# Designing a minibinder against a Bacillus MerR family regulator

The target is a MerR family transcriptional regulator from Bacillus.

Target sequence: MKEELTTGRVAKMMGISVRTLRYYDQIGLLKPSTTLSNGRRQYSKEDMLELEKIMILKSAQFSLEHIKTLRYQLDTINIIEMHKRRLNSEIEQLTKSLQHTNTLLNMYQIEGSLS

Starting minibinder: MEAEARLESLIDYLEEEARIMKREDATREEIERNVRQFRGALEHIIAELGGDEALARRFREAFDRIEAEMFQ

Here is the predicted structure of the unmutated complex.
């Protein structure tokens, strides 16, 4: 028996709505690997990887129409490498912002104690 | 002009990706893979322009400029 996930479980794990997953199925962007006789959708590990790629491209502000094109032109390794680089860049910027904030806090704490 | 707008977005995305790859010291192999695959996406969308060669040239030239900067 393959390990497959229900729509509700996938939605919770990925932080998206069940409605979004059903919409992706309706427009052909992501189809579950199995639909049971009672109509329940089941997603495979391969479907989950595809969903992650879609979500990465959405986070880069691509429309769903762009994503339909780009997922065939960009391989999985490139998409993941791009995402990793973007995350590292964001961490660096947030780290610099936090350092600046701490400097400001220290300045105003020192100024306050001198009054 | 959906295809033109998609090309503009692709060029904007590539410009941002170029800056990130430079900042994060991407390897030459990573840059070459990225450029090859994004050029494939560019040409796929250009095919939707219906033979507007002036517009296709504009976007290819924009892409070529960004690619040159990635390797300089």
């Amino acid at each position: 028996m393959k390990e497959e996930l229900t729509t509700g479980r996938v939605a919770k794990m990925m932080g998206i709505s069940v409605r979004t997953l059903r919409y992706y199925d309706q427009i052909g962007l992501l189809k579950p690997s199995t639909t049971l006789s009672n109509g329940r959708r089941q997603y495979s590990k391969e479907d989950m990887l595809e969903l992650e790629k879609i979500m990465i491209l959405k986070s880069a502000q691509f429309s769903l129409e762009h994503i339909k094109t780009l997922r065939y032109q960009l391989d999985t390794i490139n998409i993941i490498e791009m995402h990793k680089r973007r995350l590292n860049s964001e961490i660096e910027q947030l780290t610099k912002s936090l350092q600046h904030t701490n400097t400001l806090l220290n300045m105003y704490q020192i100024e306050g104690s001198l009054s | 002009m959906e295809a033109e707008a998609r090309l503009e977005s692709l060029i904007d995305y590539l410009e941002e990706e170029a800056r990130i790859m430079k900042r994060e010291d991407a390897t030459r192999e990573e840059i070459e893979r990225n450029v090859r695959q994004f050029r494939g996406a560019l040409e796929h969308i250009i095919a939707e322009l219906g033979g507007d060669e002036a517009l296709a040239r504009r976007f290819r030239e924009a892409f070529d400029r960004i690619e040159a900067e990635m390797f300089q």

Nothing here is measured in the lab: every structure and outcome is a computed prediction.

Round 1. With binder isoleucine 20 swapped to threonine and alanine 41 to leucine, the predicted hold on the target is weaker. Ile20, in helix 1, rests against target Arg85 and Arg86, and Ala41, in helix 2, against target Gln73. The variant has no reliable pose, but threonine offers less hydrophobic surface and leucine may crowd its site.

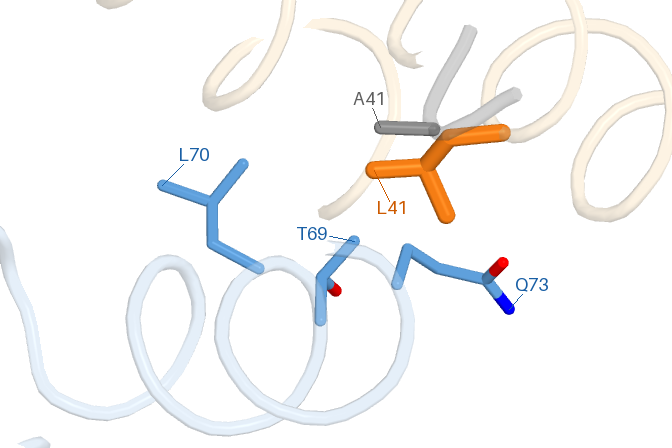
Binder alanine 41 to leucine near target Thr69, Leu70 and Gln73, with the old side chain gray, the new one orange and target residues blue. Here and below, any dashes link polar atoms that lie close in one sampled model; only those that persist from model to model count as bonds in the text.

Round 2. Changing binder glutamate 2 to aspartate and glutamate 24 to lysine likely disfavors complex formation. Glu2 has no stable contact, while Glu24 lies against target Arg85, Asn88 and Ser89, near Glu92. Lysine could relieve repulsion from Glu92 but meet it from Arg85; the pose is too uncertain to tell.

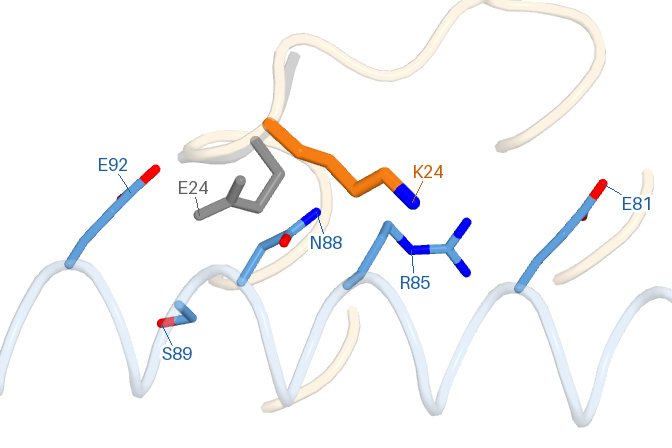
Binder glutamate 24 to lysine, overlaid on the earlier pose, with target Glu81, Arg85, Asn88, Ser89 and Glu92.

Round 3. Built into the starting design, arginine 33 to leucine and glycine 40 to phenylalanine loosen predicted binding. Leucine cannot keep Arg33's salt bridge to target Glu81, and phenylalanine adds bulk where glycine just grazes target Gln73. Either could matter, and no dependable pose emerges.

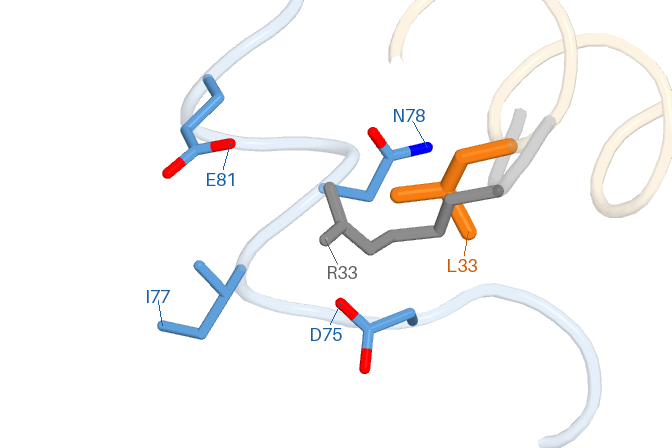
Binder arginine 33 to leucine, with target Asp75, Ile77, Asn78 and Glu81.

Round 4. In the binder with glutamate 24 changed to aspartate and asparagine 34 to alanine, the modelled grip is weaker. Aspartate may fall short of target Arg85 and Ser89, and alanine removes an amide at the fringe of target Asn78, Met82 and Arg85. The new placement is unresolved.

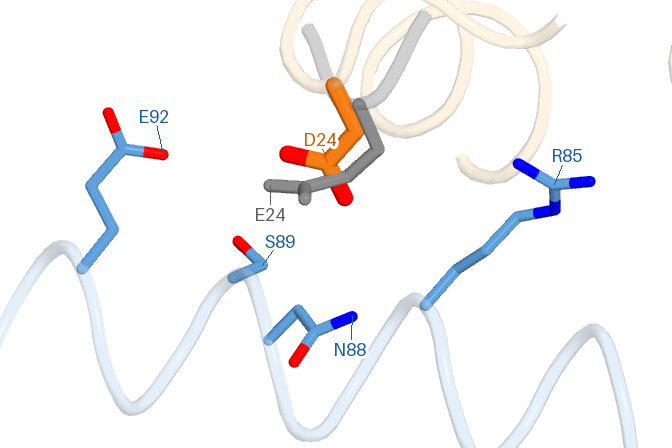
Binder glutamate 24 to aspartate, with target Arg85, Asn88, Ser89 and Glu92.

Round 5. Binder tyrosine 13 to lysine, with glutamine 37 to isoleucine, is expected to work against the complex. Tyr13 sits on target Ala60, Phe62, Met82 and Arg86, an unpromising place for a positive charge. Gln37 hydrogen-bonds to target Asp75 and Asn78, which isoleucine's side chain cannot do. The model finds no firm pose.

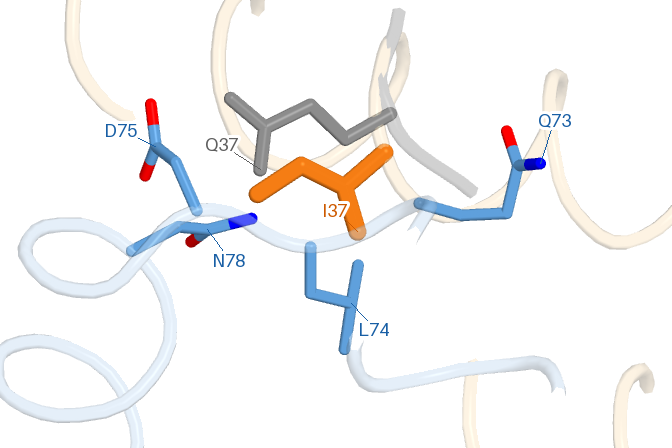
Binder glutamine 37 to isoleucine, overlaid on the earlier pose, with target Gln73, Leu74, Asp75 and Asn78.

Round 6. Introduced into the starting design, alanine 5 to serine and tyrosine 13 to phenylalanine tighten predicted binding, and this variant becomes the current lead. Phe13 keeps tyrosine's packing while giving up the hydrogen bond to target Arg86; position 5 has no lasting contact either way. A plain ring may suit this largely hydrophobic patch, though neither swap is tested alone.

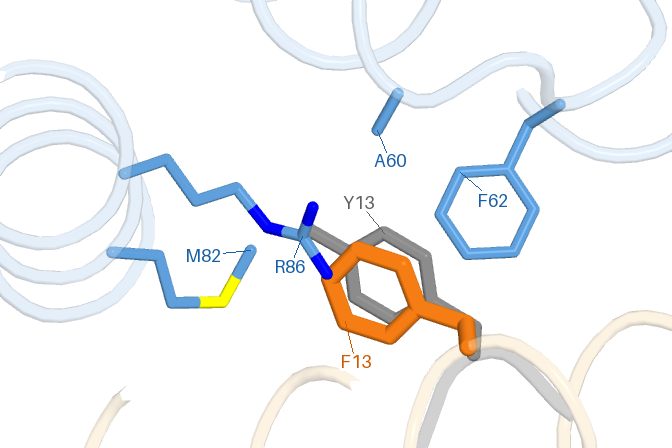
Binder tyrosine 13 to phenylalanine, with target Ala60, Phe62, Met82 and Arg86.

Round 7. With binder serine 9 changed to methionine and glutamine 37 to tyrosine, the computed hold is far weaker. Ser9 only brushes target Phe62 and His66, while Gln37 fits against target Leu74, Asp75 and Asn78. Both replacements are larger and may not fit, but there is no trustworthy pose to inspect.

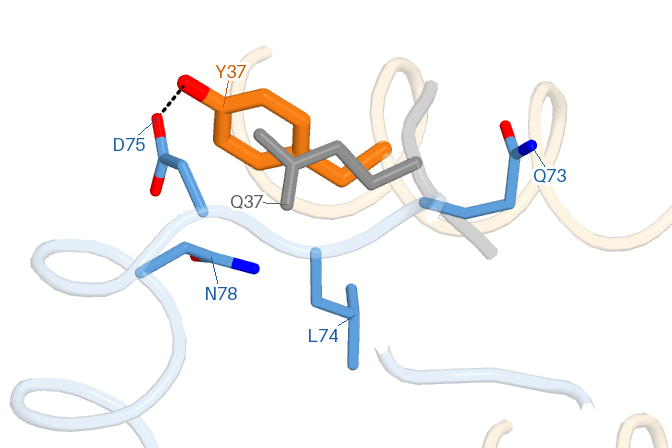
Binder glutamine 37 to tyrosine, with target Gln73, Leu74, Asp75 and Asn78.

Round 8. Binder phenylalanine 13 to tryptophan, with glutamine 37 to glutamate, likely disfavors the complex strongly. The pose becomes uncertain. Tryptophan may overfill the site by target Ala60 and Phe62, and glutamate trades a hydrogen-bond donor for a negative charge beside target Asp75.

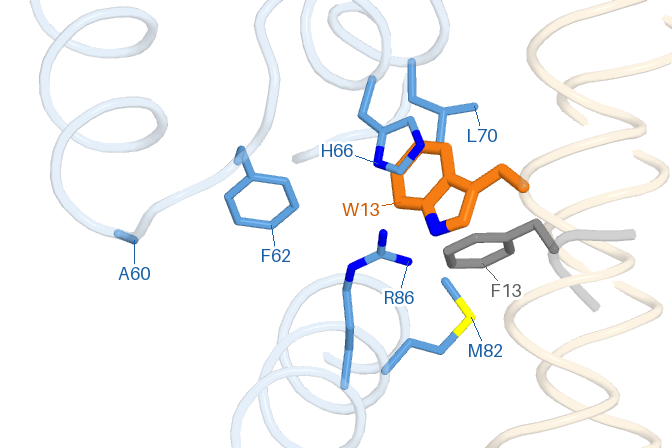
Binder phenylalanine 13 to tryptophan, with target Ala60, Phe62, His66, Leu70, Met82 and Arg86.

Round 9. Engineered into the current lead, glutamate 17 to proline and glutamate 30 to isoleucine greatly loosen predicted binding. Both glutamates pair with target Arg85, and Glu17 also with Arg86. Those salt bridges cannot survive, and a mid-helix proline may distort helix 1. No convincing pose remains.

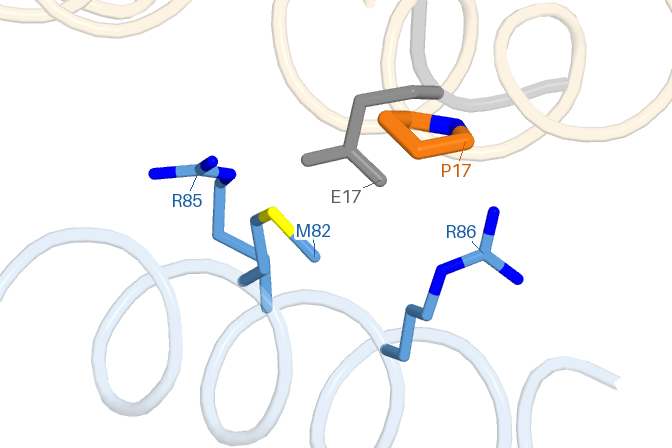
Binder glutamate 17 to proline, overlaid on the earlier pose, with target Met82, Arg85 and Arg86.

Round 10. In the binder carrying arginine 6 to isoleucine and glutamate 16 to aspartate, the predicted hold is stronger, and both swaps are kept. Arg6 touches only target His66, whereas Ile6 also reaches Thr69 and Leu70. Asp16 forms a salt bridge with target Arg86, which Glu16 only skims. Broader hydrophobic packing and the new charge pair may both help.

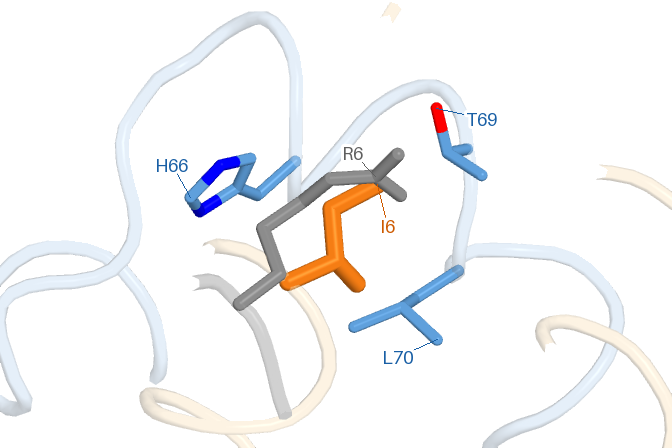
Binder arginine 6 to isoleucine, with target His66, Thr69 and Leu70.

Round 11. Binder glutamate 30 to arginine, with arginine 33 to phenylalanine, likely makes the complex less favorable. Position 30 goes from a salt bridge with target Arg85 to facing it with the same charge, a plausible cause. Phe33 gains packing on target Asn78, but binder Glu24 comes away from target Arg85 and Ser89.

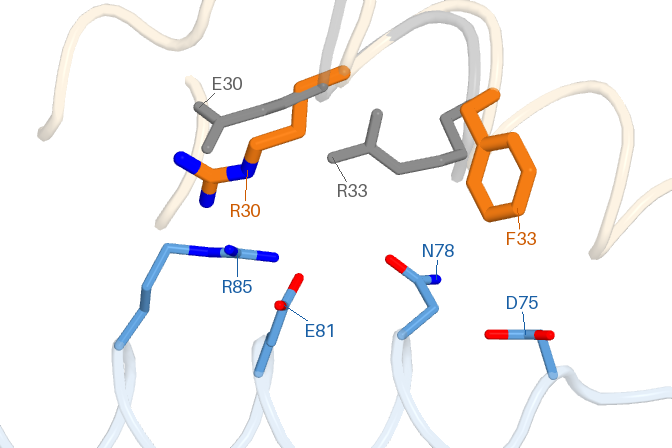
Binder arginine 33 to phenylalanine and glutamate 30 to arginine, with target Asp75, Asn78, Glu81 and Arg85.

Round 12. Added to the current lead, glutamate 24 to lysine and isoleucine 45 to valine sharply loosen modelled binding. Lys24 makes a salt bridge with target Glu92 but abandons Arg85 and Ser89. The shorter Val45 hardly reaches target Leu70, which Ile45 packs against. The new charge pair apparently cannot offset these losses.

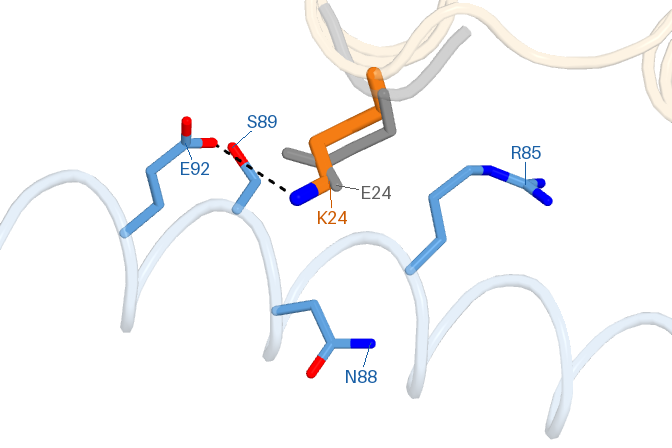
Binder glutamate 24 to lysine, with target Arg85, Asn88, Ser89 and Glu92.

Round 13. With binder isoleucine 6 swapped to histidine and leucine 10 to proline, the expected grip is much weaker. Histidine puts a polar ring where Ile6 covers target His66, Thr69 and Leu70. Proline may bend helix 1 where Leu10 approaches target Phe62 and Leu70. Without a settled pose, both explanations stay tentative.

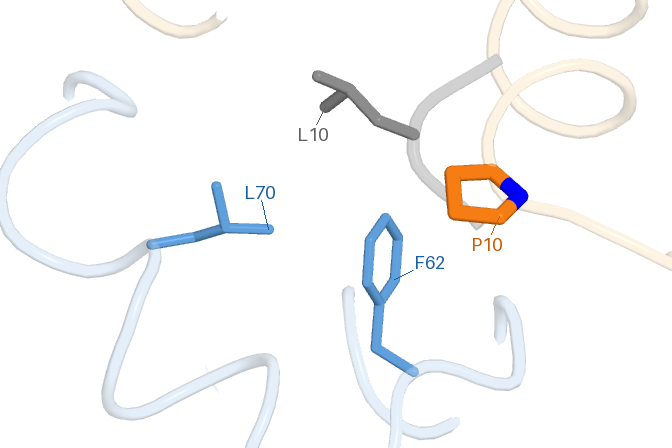
Binder leucine 10 to proline, overlaid on the earlier pose, with target Phe62 and Leu70.

Round 14. Binder serine 9 to asparagine, with alanine 41 to valine, is predicted to disfavor the complex heavily. Asn9 leaves target Phe62 to hydrogen-bond with the Gln61 backbone, and Val41 gains packing on target Phe62, Leu70 and Leu74. Meanwhile binder Phe13 loses target Phe62 and binder Ile6 loses target Leu70, so the new contacts may displace better ones.

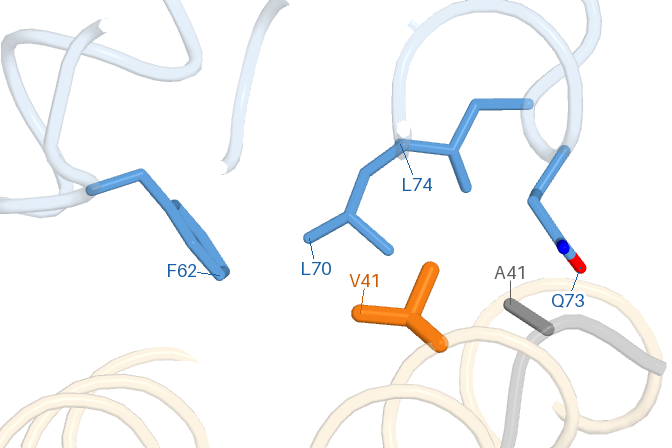
Binder alanine 41 to valine, with target Phe62, Leu70, Gln73 and Leu74.

Round 15. Placed in the current lead, serine 9 to proline and glutamate 17 to isoleucine tighten predicted binding, and both carry forward. Pro9 lies on target Phe62 as serine does, and Ile17 stays on target Met82 while giving up the salt bridge to Arg86. Binder Leu10 and Met21 now join in on target Phe62 and Met82, respectively, and the binder's Ser5 gains a backbone hydrogen bond with target His66. Better hydrophobic coverage may outweigh the lost charge pair.

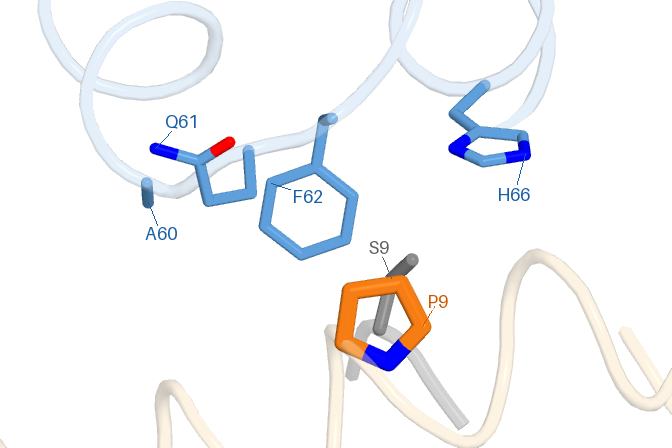
Binder serine 9 to proline, with target Ala60, Gln61, Phe62 and His66.

Round 16. In the binder with proline 9 returned to serine and aspartate 16 to glutamate, the modelled hold is weaker. Ser9 still meets target Phe62, and Glu16 still pairs with target Arg86. The losses lie elsewhere, including binder Ser5's bond to target His66 and binder Met1's contact with target Glu65. Proline may help position the start of helix 1.

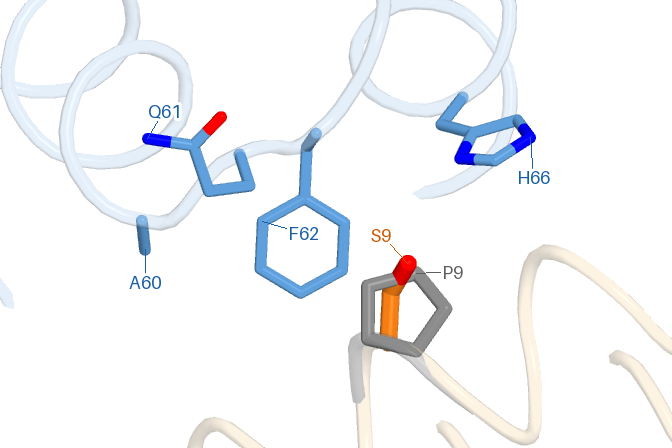
Binder proline 9 to serine, with target Ala60, Gln61, Phe62 and His66.

Round 17. Binder aspartate 16 to glutamate, with glutamine 37 to histidine, likely disfavors the complex by a wide margin. Glu16 keeps the bridge to target Arg86, and His37 keeps the bond to the target's Asp75 backbone while adding one to Asn78. Binder Phe13 and Phe38 lose target Leu57 and Ile79, respectively, but the contacts do not readily explain so large a drop.

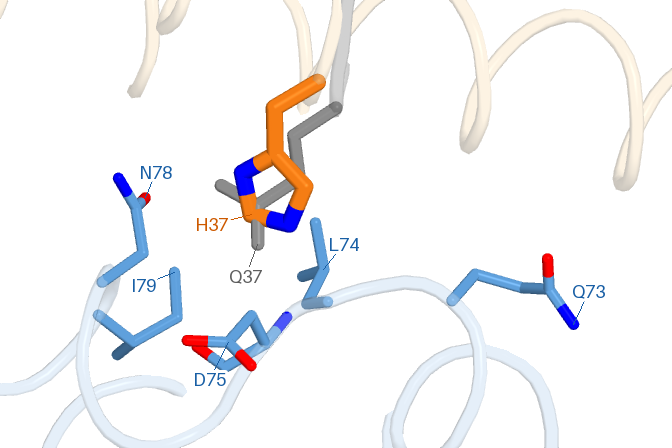
Binder glutamine 37 to histidine, with target Gln73, Leu74, Asp75, Asn78 and Ile79.

Round 18. Engineered into the current lead, proline 9 to serine and alanine 41 to valine greatly loosen computed binding. Ser9 stays on target Phe62, but binder Ser5 again loses target His66. Val41 presses on target Gln73 and Leu74, which alanine only grazes. Every variant enlarging position 41 fares worse, suggesting little spare room, although each carries a second swap.

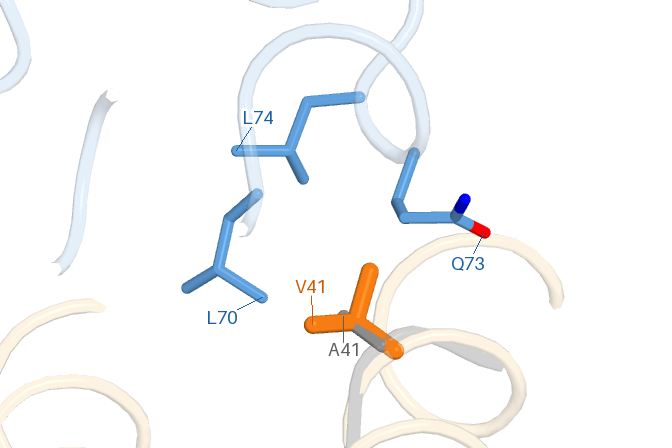
Binder alanine 41 to valine, with target Leu70, Gln73 and Leu74.

Round 19. With binder methionine 1 changed to tyrosine and glycine 40 to leucine, the predicted hold is far weaker. Met1 lies against target Glu65 and His66, and Gly40 just reaches target Gln73; neither replacement keeps a steady contact. Binder Ser5's bond to target His66 also goes, so the N-terminal end may be less well anchored.

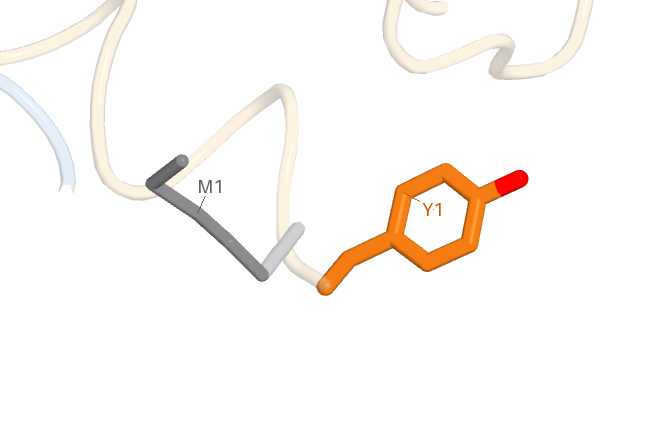
Binder methionine 1 to tyrosine, with the old binder overlaid on the new pose and no target residue close enough to draw.

The best design overall comes from round 15, with a confidently modelled interface and far better predicted binding than the start. It carries Ser5, Ile6, Pro9, Phe13, Asp16 and Ile17.

Final sequence: MEAESILEPLIDFLEDIARIMKREDATREEIERNVRQFRGALEHIIAELGGDEALARRFREAFDRIEAEMFQ

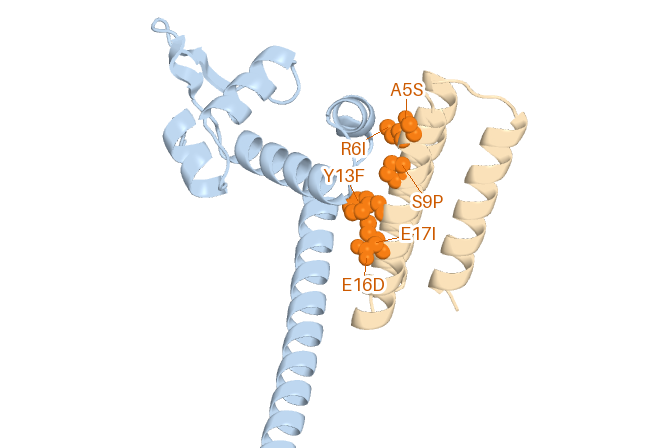
The final complex, with the target pale blue, the binder pale orange and side chains that differ from the start as orange spheres.

Because swaps come in pairs, preferences at single positions are inferences. The predictions favor a hydrophobic face on binder helix 1: Ile6 on target His66, Thr69 and Leu70; Pro9 and Leu10 on target Phe62; Phe13 on target Leu57, Ala60 and Phe62; and Ile17 and Met21 on target Met82. From helix 2, binder Phe38 covers target Leu74 and Ile79, and binder Ile45 covers target Leu70.

Around that core, the predictions favor acidic side chains at binder positions 16 and 30, facing target Arg86 and Arg85. They also favor keeping binder Gln37 on the target's Asp75 backbone, along with binder Met1, Ile20 and Glu24. In the binder, they argue against positive charge at 13, 24 or 30, tryptophan at 13, extra bulk at 40 or 41, and proline at 10 or 17.